# Designing a minibinder for an SRPBCC domain-containing protein

The target is an SRPBCC domain-containing protein from Paracoccaceae.

Target sequence: MNPDEITRIVDVPVSPDRAWAFFVHRFAEWWPHAHCFCGEANLDTLFIDTQAGLWGEVTRTGERRAWGTARSAEPGRALSLGWQMDATVSPWVPETDPARASLIDISFDARGAGTRVTLRHHGFSRQGEPHAQAMRDAMIGLNRWHAWLALFRLFTTQGK

Starting binder: LDFDELEELEKLFPKNSDKMSKKFRKDMKTILERIKNYQEENKDNDDPEDKKEQKELIKEILNFLKNQFKEFIKKIQKDKDDDD

A model of the two together, with the target as the first chain:
Amino acid sequence: MNPDEITRIVDVPVSPDRAWAFFVHRFAEWWPHAHCFCGEANLDTLFIDTQAGLWGEVTRTGERRAWGTARSAEPGRALSLGWQMDATVSPWVPETDPARASLIDISFDARGAGTRVTLRHHGFSRQGEPHAQAMRDAMIGLNRWHAWLALFRLFTTQGK
Amino acid sequence: LDFDELEELEKLFPKNSDKMSKKFRKDMKTILERIKNYQEENKDNDDPEDKKEQKELIKEILNFLKNQFKEFIKKIQKDKDDDD
Repeated sequence: MNPDEITRIVDVPVSPDRAWAFFVHRFAEWWPHAHCFCGEANLDTLFIDTQAGLWGEVTRTGERRAWGTARSAEPGRALSLGWQMDATVSPWVPETDPARASLIDISFDARGAGTRVTLRHHGFSRQGEPHAQAMRDAMIGLNRWHAWLALFRLFTTQGK
Repeated sequence: LDFDELEELEKLFPKNSDKMSKKFRKDMKTILERIKNYQEENKDNDDPEDKKEQKELIKEILNFLKNQFKEFIKKIQKDKDDDD
């Protein structure tokens, strides 16, 4: 296992164009809202803004709080995000330096009438120790990308 | 986790009516409704591979929901203890 990378794969029953659009444009509908910085009571919505180059949350007062950069986007094919979070404290706080961000690279590949979504969360070492270890340890478990992509898959079976 | 455990979780929702509990309940109910719809849409699919994948997906999500519920209960209890 490459300790600097977590790979998760989910197969979804929609085309790559639709899978990409569900992931990006309907992010707030499939991502669990308890997983945010401002707390559920203060959360208005979530976003992936490929034009502004940011993704994250919007508070009830309209404040955008970035989870990182939206580094690149190829609709129907690929998405690259920065993950700017600090897991050495509880609750987690933002990582303010984008150069320390770990990276999320997602590919959307046709597989029959559906799509294979491959997510690589990597570059944890960019944050340095002990932050890199804390984030790897937090993200490898069943209640992070594993579960989040299962929620995404379920959403794609139900979404219009 | 199975549907009996989900029904027990659902019974707890009406008793937690603060703002955070209300949003949490809405989010959990949305996911549960998607699971129920998914099961209904696939109830007549007899393909063994598809049945295995369906069971695995539901199990993964139900385990996640169970963990989210446990973490939420801890958060509510901690907030009450801290207020005292």

Every structure and outcome here comes from a computed prediction of the interface, not from measurement.

## The target helix around L154

Q: What happens when the binder takes the replacements R34→N + I35→L?

A: The calculation strongly disfavors them. Binder R34 hydrogen-bonds to the backbone of target E29 and lies against target L154, F155 and Q158. The shorter asparagine keeps only L154 and Q158, adding a backbone hydrogen bond with the latter. Binder L35 settles against target L154, but binder K23 and E41 lose their hydrogen bonds. The starting design remains the running best.

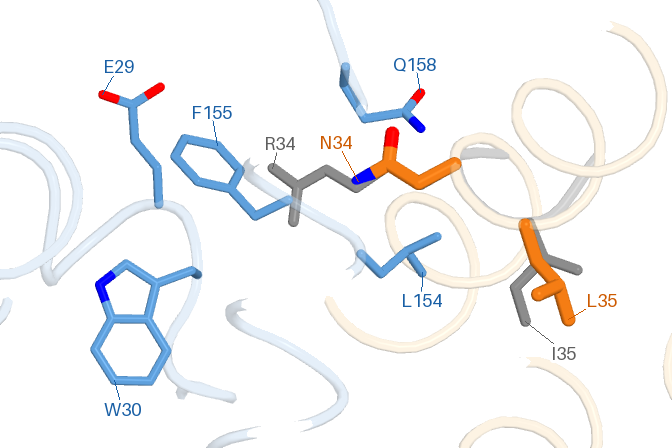
R34→N + I35→L, with old side chains gray, new ones orange, and target residues including E29, L154 and Q158 blue. Here and below, any dashes link polar atoms that lie close in one sampled model; some don't hold up in repeat predictions, and the text doesn't count them.

Q: How does E53→D + L57→H + K66→A fare?

A: It is heavily disfavored. Binder E53 forms a salt bridge with target R153, binder L57 rests on target A150 and R153, and binder K66 has no stable partner. The variant cannot be placed reliably, so its contacts are unknown.

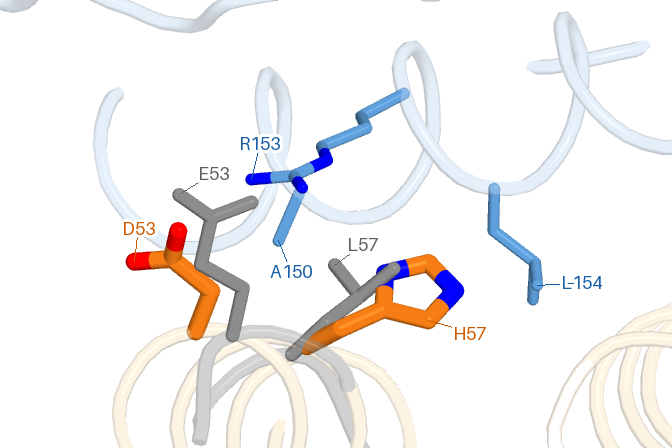
L57→H + E53→D overlaid on the earlier pose, near target A150, R153 and L154.

Q: What about R34→L + E53→W + F64→Y?

A: This step is also strongly disfavored, and its pose is uncertain. It removes the charged groups that meet target E29 and R153, and adds a hydroxyl to a ring lying among target P32, N143, A147 and L151. Any of these could be costly.

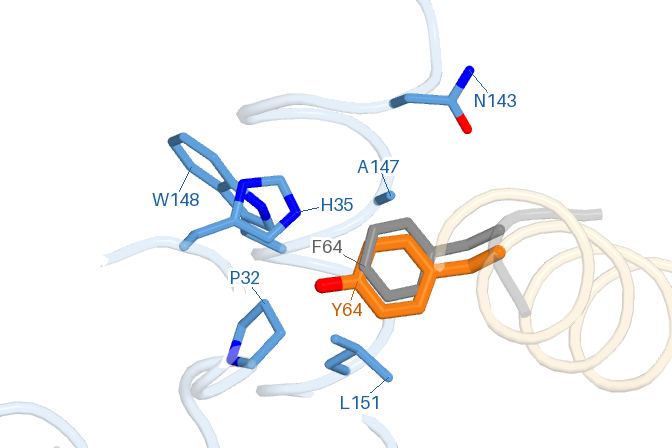
F64→Y overlaid on the earlier pose, among target P32, N143, A147 and L151.

Q: Where does Y38→D + E60→P lead?

A: The calculation disfavors it by a wide margin and finds no dependable pose. Binder Y38 covers target L154 and T157, while binder E60 touches target H146. Aspartate probably suits that partly nonpolar patch poorly, and proline may distort the binder's third helix.

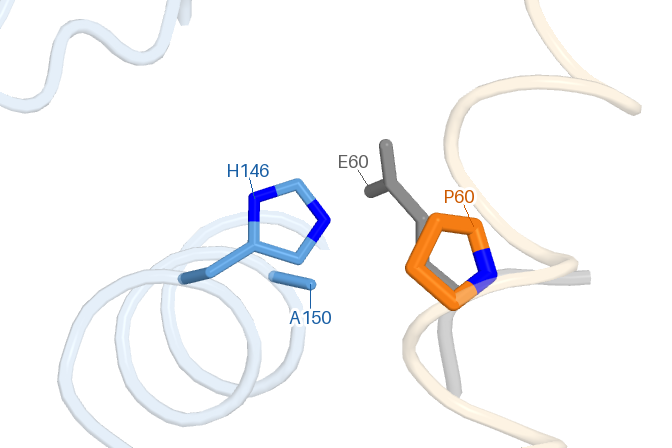
E60→P overlaid on the earlier pose, beside target H146 and A150.

## The target loop at H35 and the surface near A150

Q: What does F13→Y + Q68→D do?

A: It is disfavored. Binder position 13 has no lasting target contact either way, and D68 keeps glutamine's hydrogen bond to target H35 while also leaning against it. Binder D27 gains contacts along target P32 to A34, while binder K23 loses its bond to target H33. These changes do not clearly explain the decline.

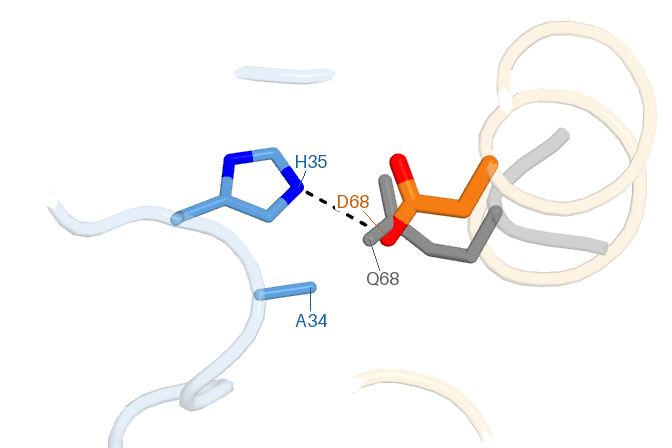
Q68→D beside target A34 and H35.

Q: And L12→A + L57→H?

A: The pair is strongly disfavored, with no trustworthy placement. Binder L12 makes no regular target contact but might support the fold, while histidine puts a polar ring where leucine meets target A150 and R153. Their effects cannot be separated.

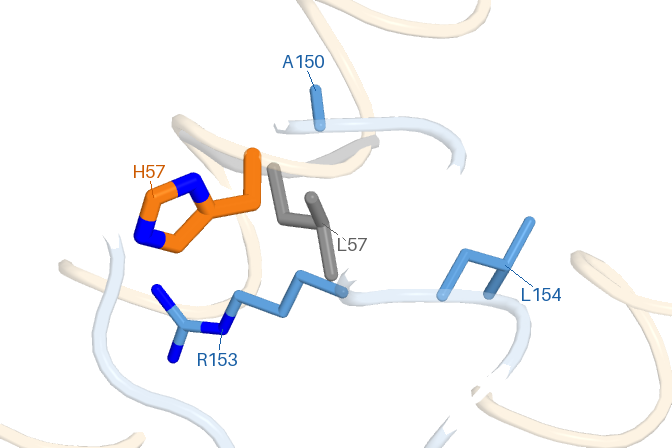
L57→H overlaid on the earlier pose, near target A150, R153 and L154.

Q: How does R34→F + E60→L + I61→V compare with the running best?

A: It is sharply disfavored, and the binder sits differently. Binder F34 meets target A150 and L154 without arginine's bond to target E29. Binder position 60 moves from target H146 to P32 and H35, and V61 retains only L151 of isoleucine's target partners A150, L151 and L154. Losing polar groups may leave the orientation less well defined.

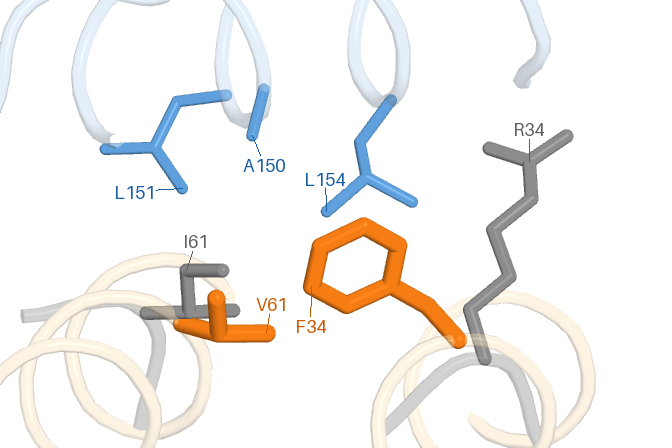
R34→F + I61→V near target A150, L151 and L154, with the old binder overlaid on the new pose.

## Around target N143, Q158 and E40

Q: Does N67→H + Q77→A change anything?

A: The calculation is essentially indifferent, so the starting design stays. Binder H67 still touches target N143 without asparagine's hydrogen bond, suggesting that bond is dispensable. Binder position 77 has no consistent partner in either form.

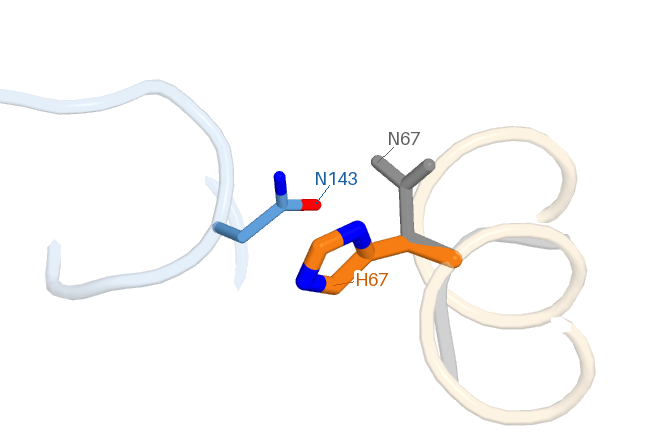
N67→H beside target N143.

Q: What comes of N37→Y + E41→K?

A: It is strongly disfavored, and no reliable pose emerges. Binder N37 only grazes target Q158, while binder E41 hydrogen-bonds to it. Added bulk or the reversed charge could disturb this edge.

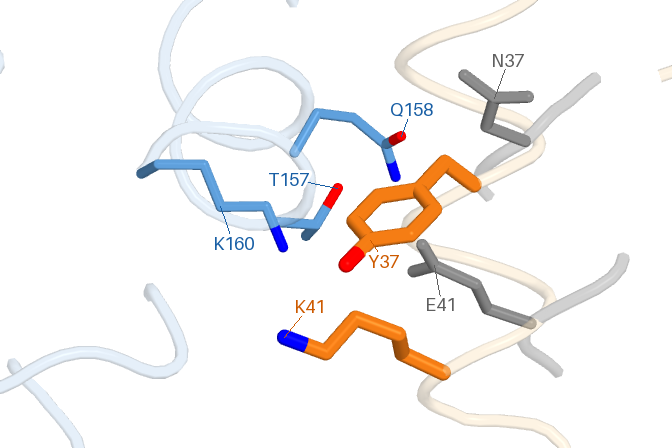
E41→K + N37→Y overlaid on the earlier pose, near target T157, Q158 and K160.

Q: What is the effect of I31→R + K75→R?

A: The result is about level, and neither replacement is kept. Binder position 31 trades nonpolar contact with target L151 for contact with target W30 and hydrogen bonds to the W30 and W31 backbone. Binder R75 gains a salt bridge with target E40, which binder F24 now touches too. The cost of pulling charges out of water may offset these gains.

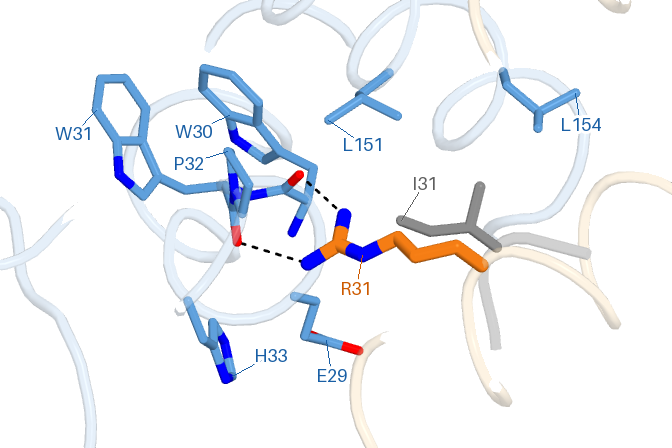
I31→R among target W30, W31 and L151.

Q: How about K23→Q + Y38→Q?

A: The calculation heavily disfavors this pair and cannot settle on a pose. Binder K23 bonds to target H33 and lies against target E40, and binder Y38 covers target L154 and T157. Both steps removing that tyrosine fare badly, hinting that its ring matters, though neither isolates it.

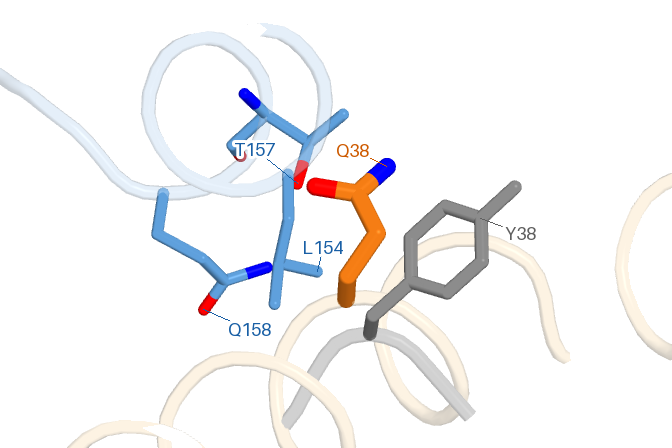
Y38→Q overlaid on the earlier pose, beside target L154, T157 and Q158.

Q: What follows from P14→K + E53→D + N67→H?

A: This step is favored and becomes the running best. Binder D53 preserves the salt bridge with target R153, H67 touches target N143 without the former hydrogen bond, and binder position 14 still lacks a regular partner. Binder D27 gains a bond to the backbone of target H33 as binder K23 loses its bond to that residue. The contacts single out no cause, but they show that aspartate can serve at position 53.

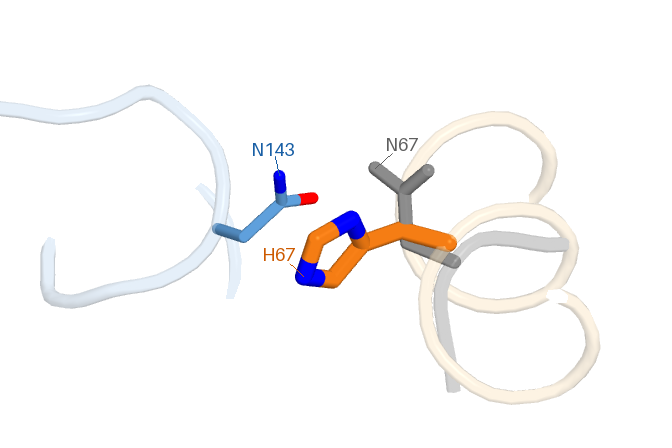
N67→H next to target N143.

## The target's R153 face and H33 loop

Q: On this new background, what does R34→N + L57→H + H67→Y do?

A: It is disfavored and dropped. Binder H57 adds contact with target L154 and a bond to the backbone of target A150, and Y67 stays against target N143. However, binder N34 again misses target E29 and F155, and binder E41 loses its bond to target Q158. Those losses may outweigh the gains.

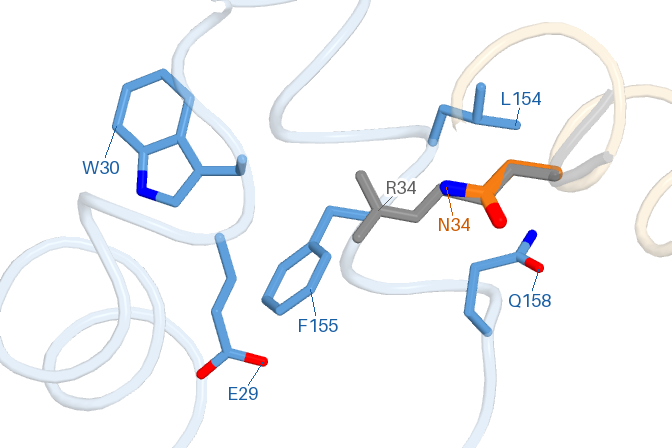
R34→N near target E29, L154, F155 and Q158.

Q: Where does K23→V + T30→K land?

A: It roughly ties with the running best, which stands. Binder V23 keeps contact with target H33 and E40, exchanging target L43 for A34, while binder K30 newly brushes target A28 and E29. Lysine therefore seems optional at position 23.

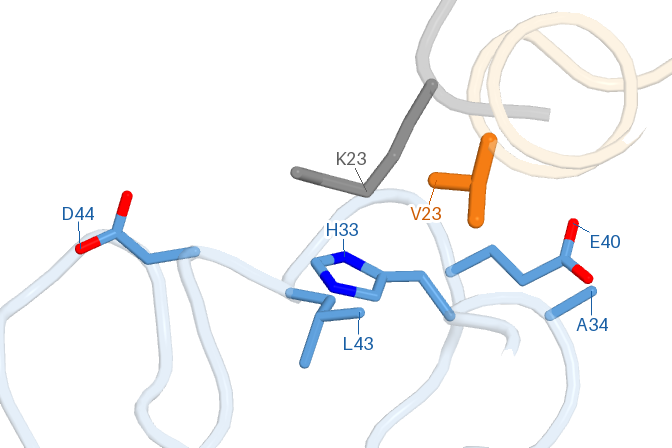
K23→V among target H33, A34, E40 and L43.

Q: What happens with I35→L + L57→H?

A: The calculation favors the pair, and both are carried forward. Binder L35, like isoleucine, only skims target L154, whereas H57 keeps target A150 and R153 and extends to L154. Binder S21 gains a hydrogen bond to target E40, and D27 one to the backbone of target A34, although binder F64 leaves target P32 and N143. Broader coverage at position 57 may help, but both replacements also appear in disfavored steps, so their value seems to depend on the surrounding sequence.

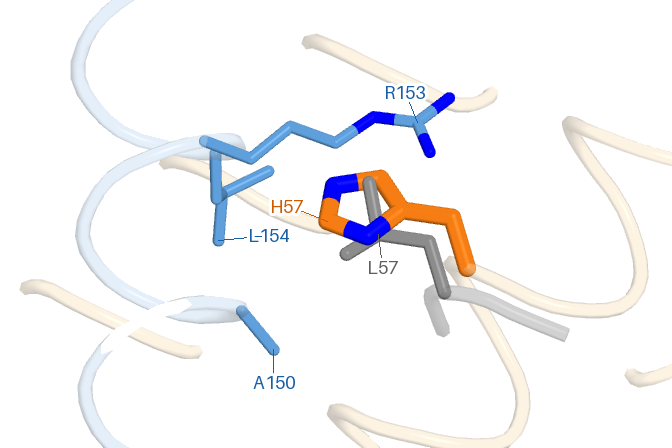
L57→H beside target A150, R153 and L154.

Q: And Q39→M + K52→A + I61→V?

A: The outcome is practically unchanged, so the running best stays. Binder positions 39 and 52 make no lasting target contact before or after. Binder V61 keeps target L154 but gives up A150 and L151, a loss that appears tolerable here.

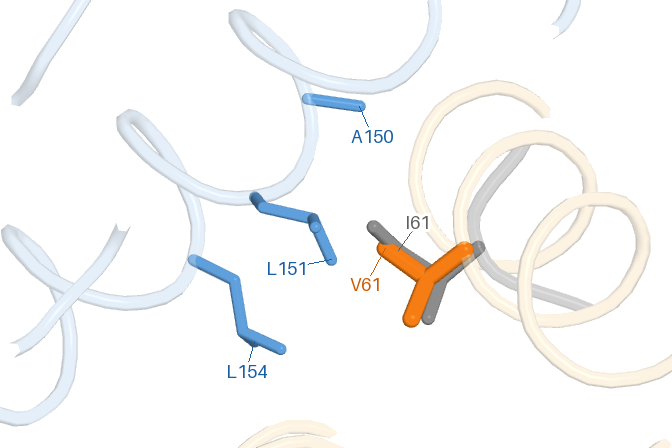
I61→V near target A150, L151 and L154.

## The whole interface

The best design overall carries P14→K + I35→L + E53→D + L57→H + N67→H. The calculation favors it over the start and predicts its interface with confidence.

Final binder: LDFDELEELEKLFKKNSDKMSKKFRKDMKTILERLKNYQEENKDNDDPEDKKDQKEHIKEILNFLKHQFKEFIKKIQKDKDDDD

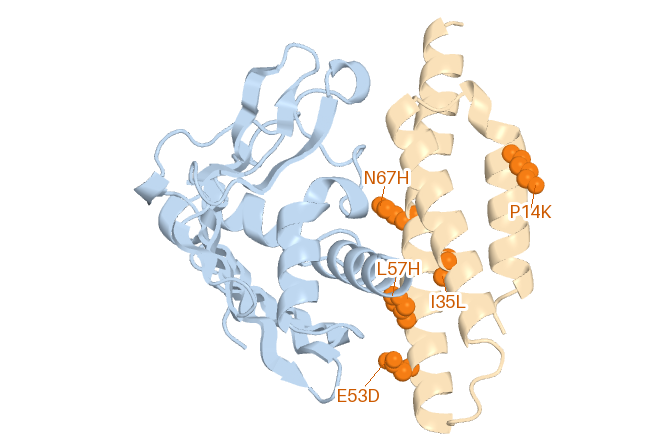
The final complex, with the target pale blue, the binder pale orange, and side chains that differ from the start as orange spheres.

The predictions favor a binder that covers target A147, A150, L151 and L154 with nonpolar or aromatic side chains, here I31, Y38, I61 and F64. Binder position 57 joins them as leucine or, in a suitable background, histidine.

Around that patch, they favor well-placed polar groups. Binder R34 reaches the backbone of target E29, binder E41 bonds to target Q158, and an acid at binder position 53 pairs with target R153. At the target loop, binder D27 bonds to the H33 and A34 backbone, and binder Q68 to H35.

Binder positions 23, 31, 61 and 67 accept some variation. The predictions argue against replacing R34, putting smaller polar residues at 38, reversing the charge at 41 or placing proline at 60, though each warning rests on combined replacements.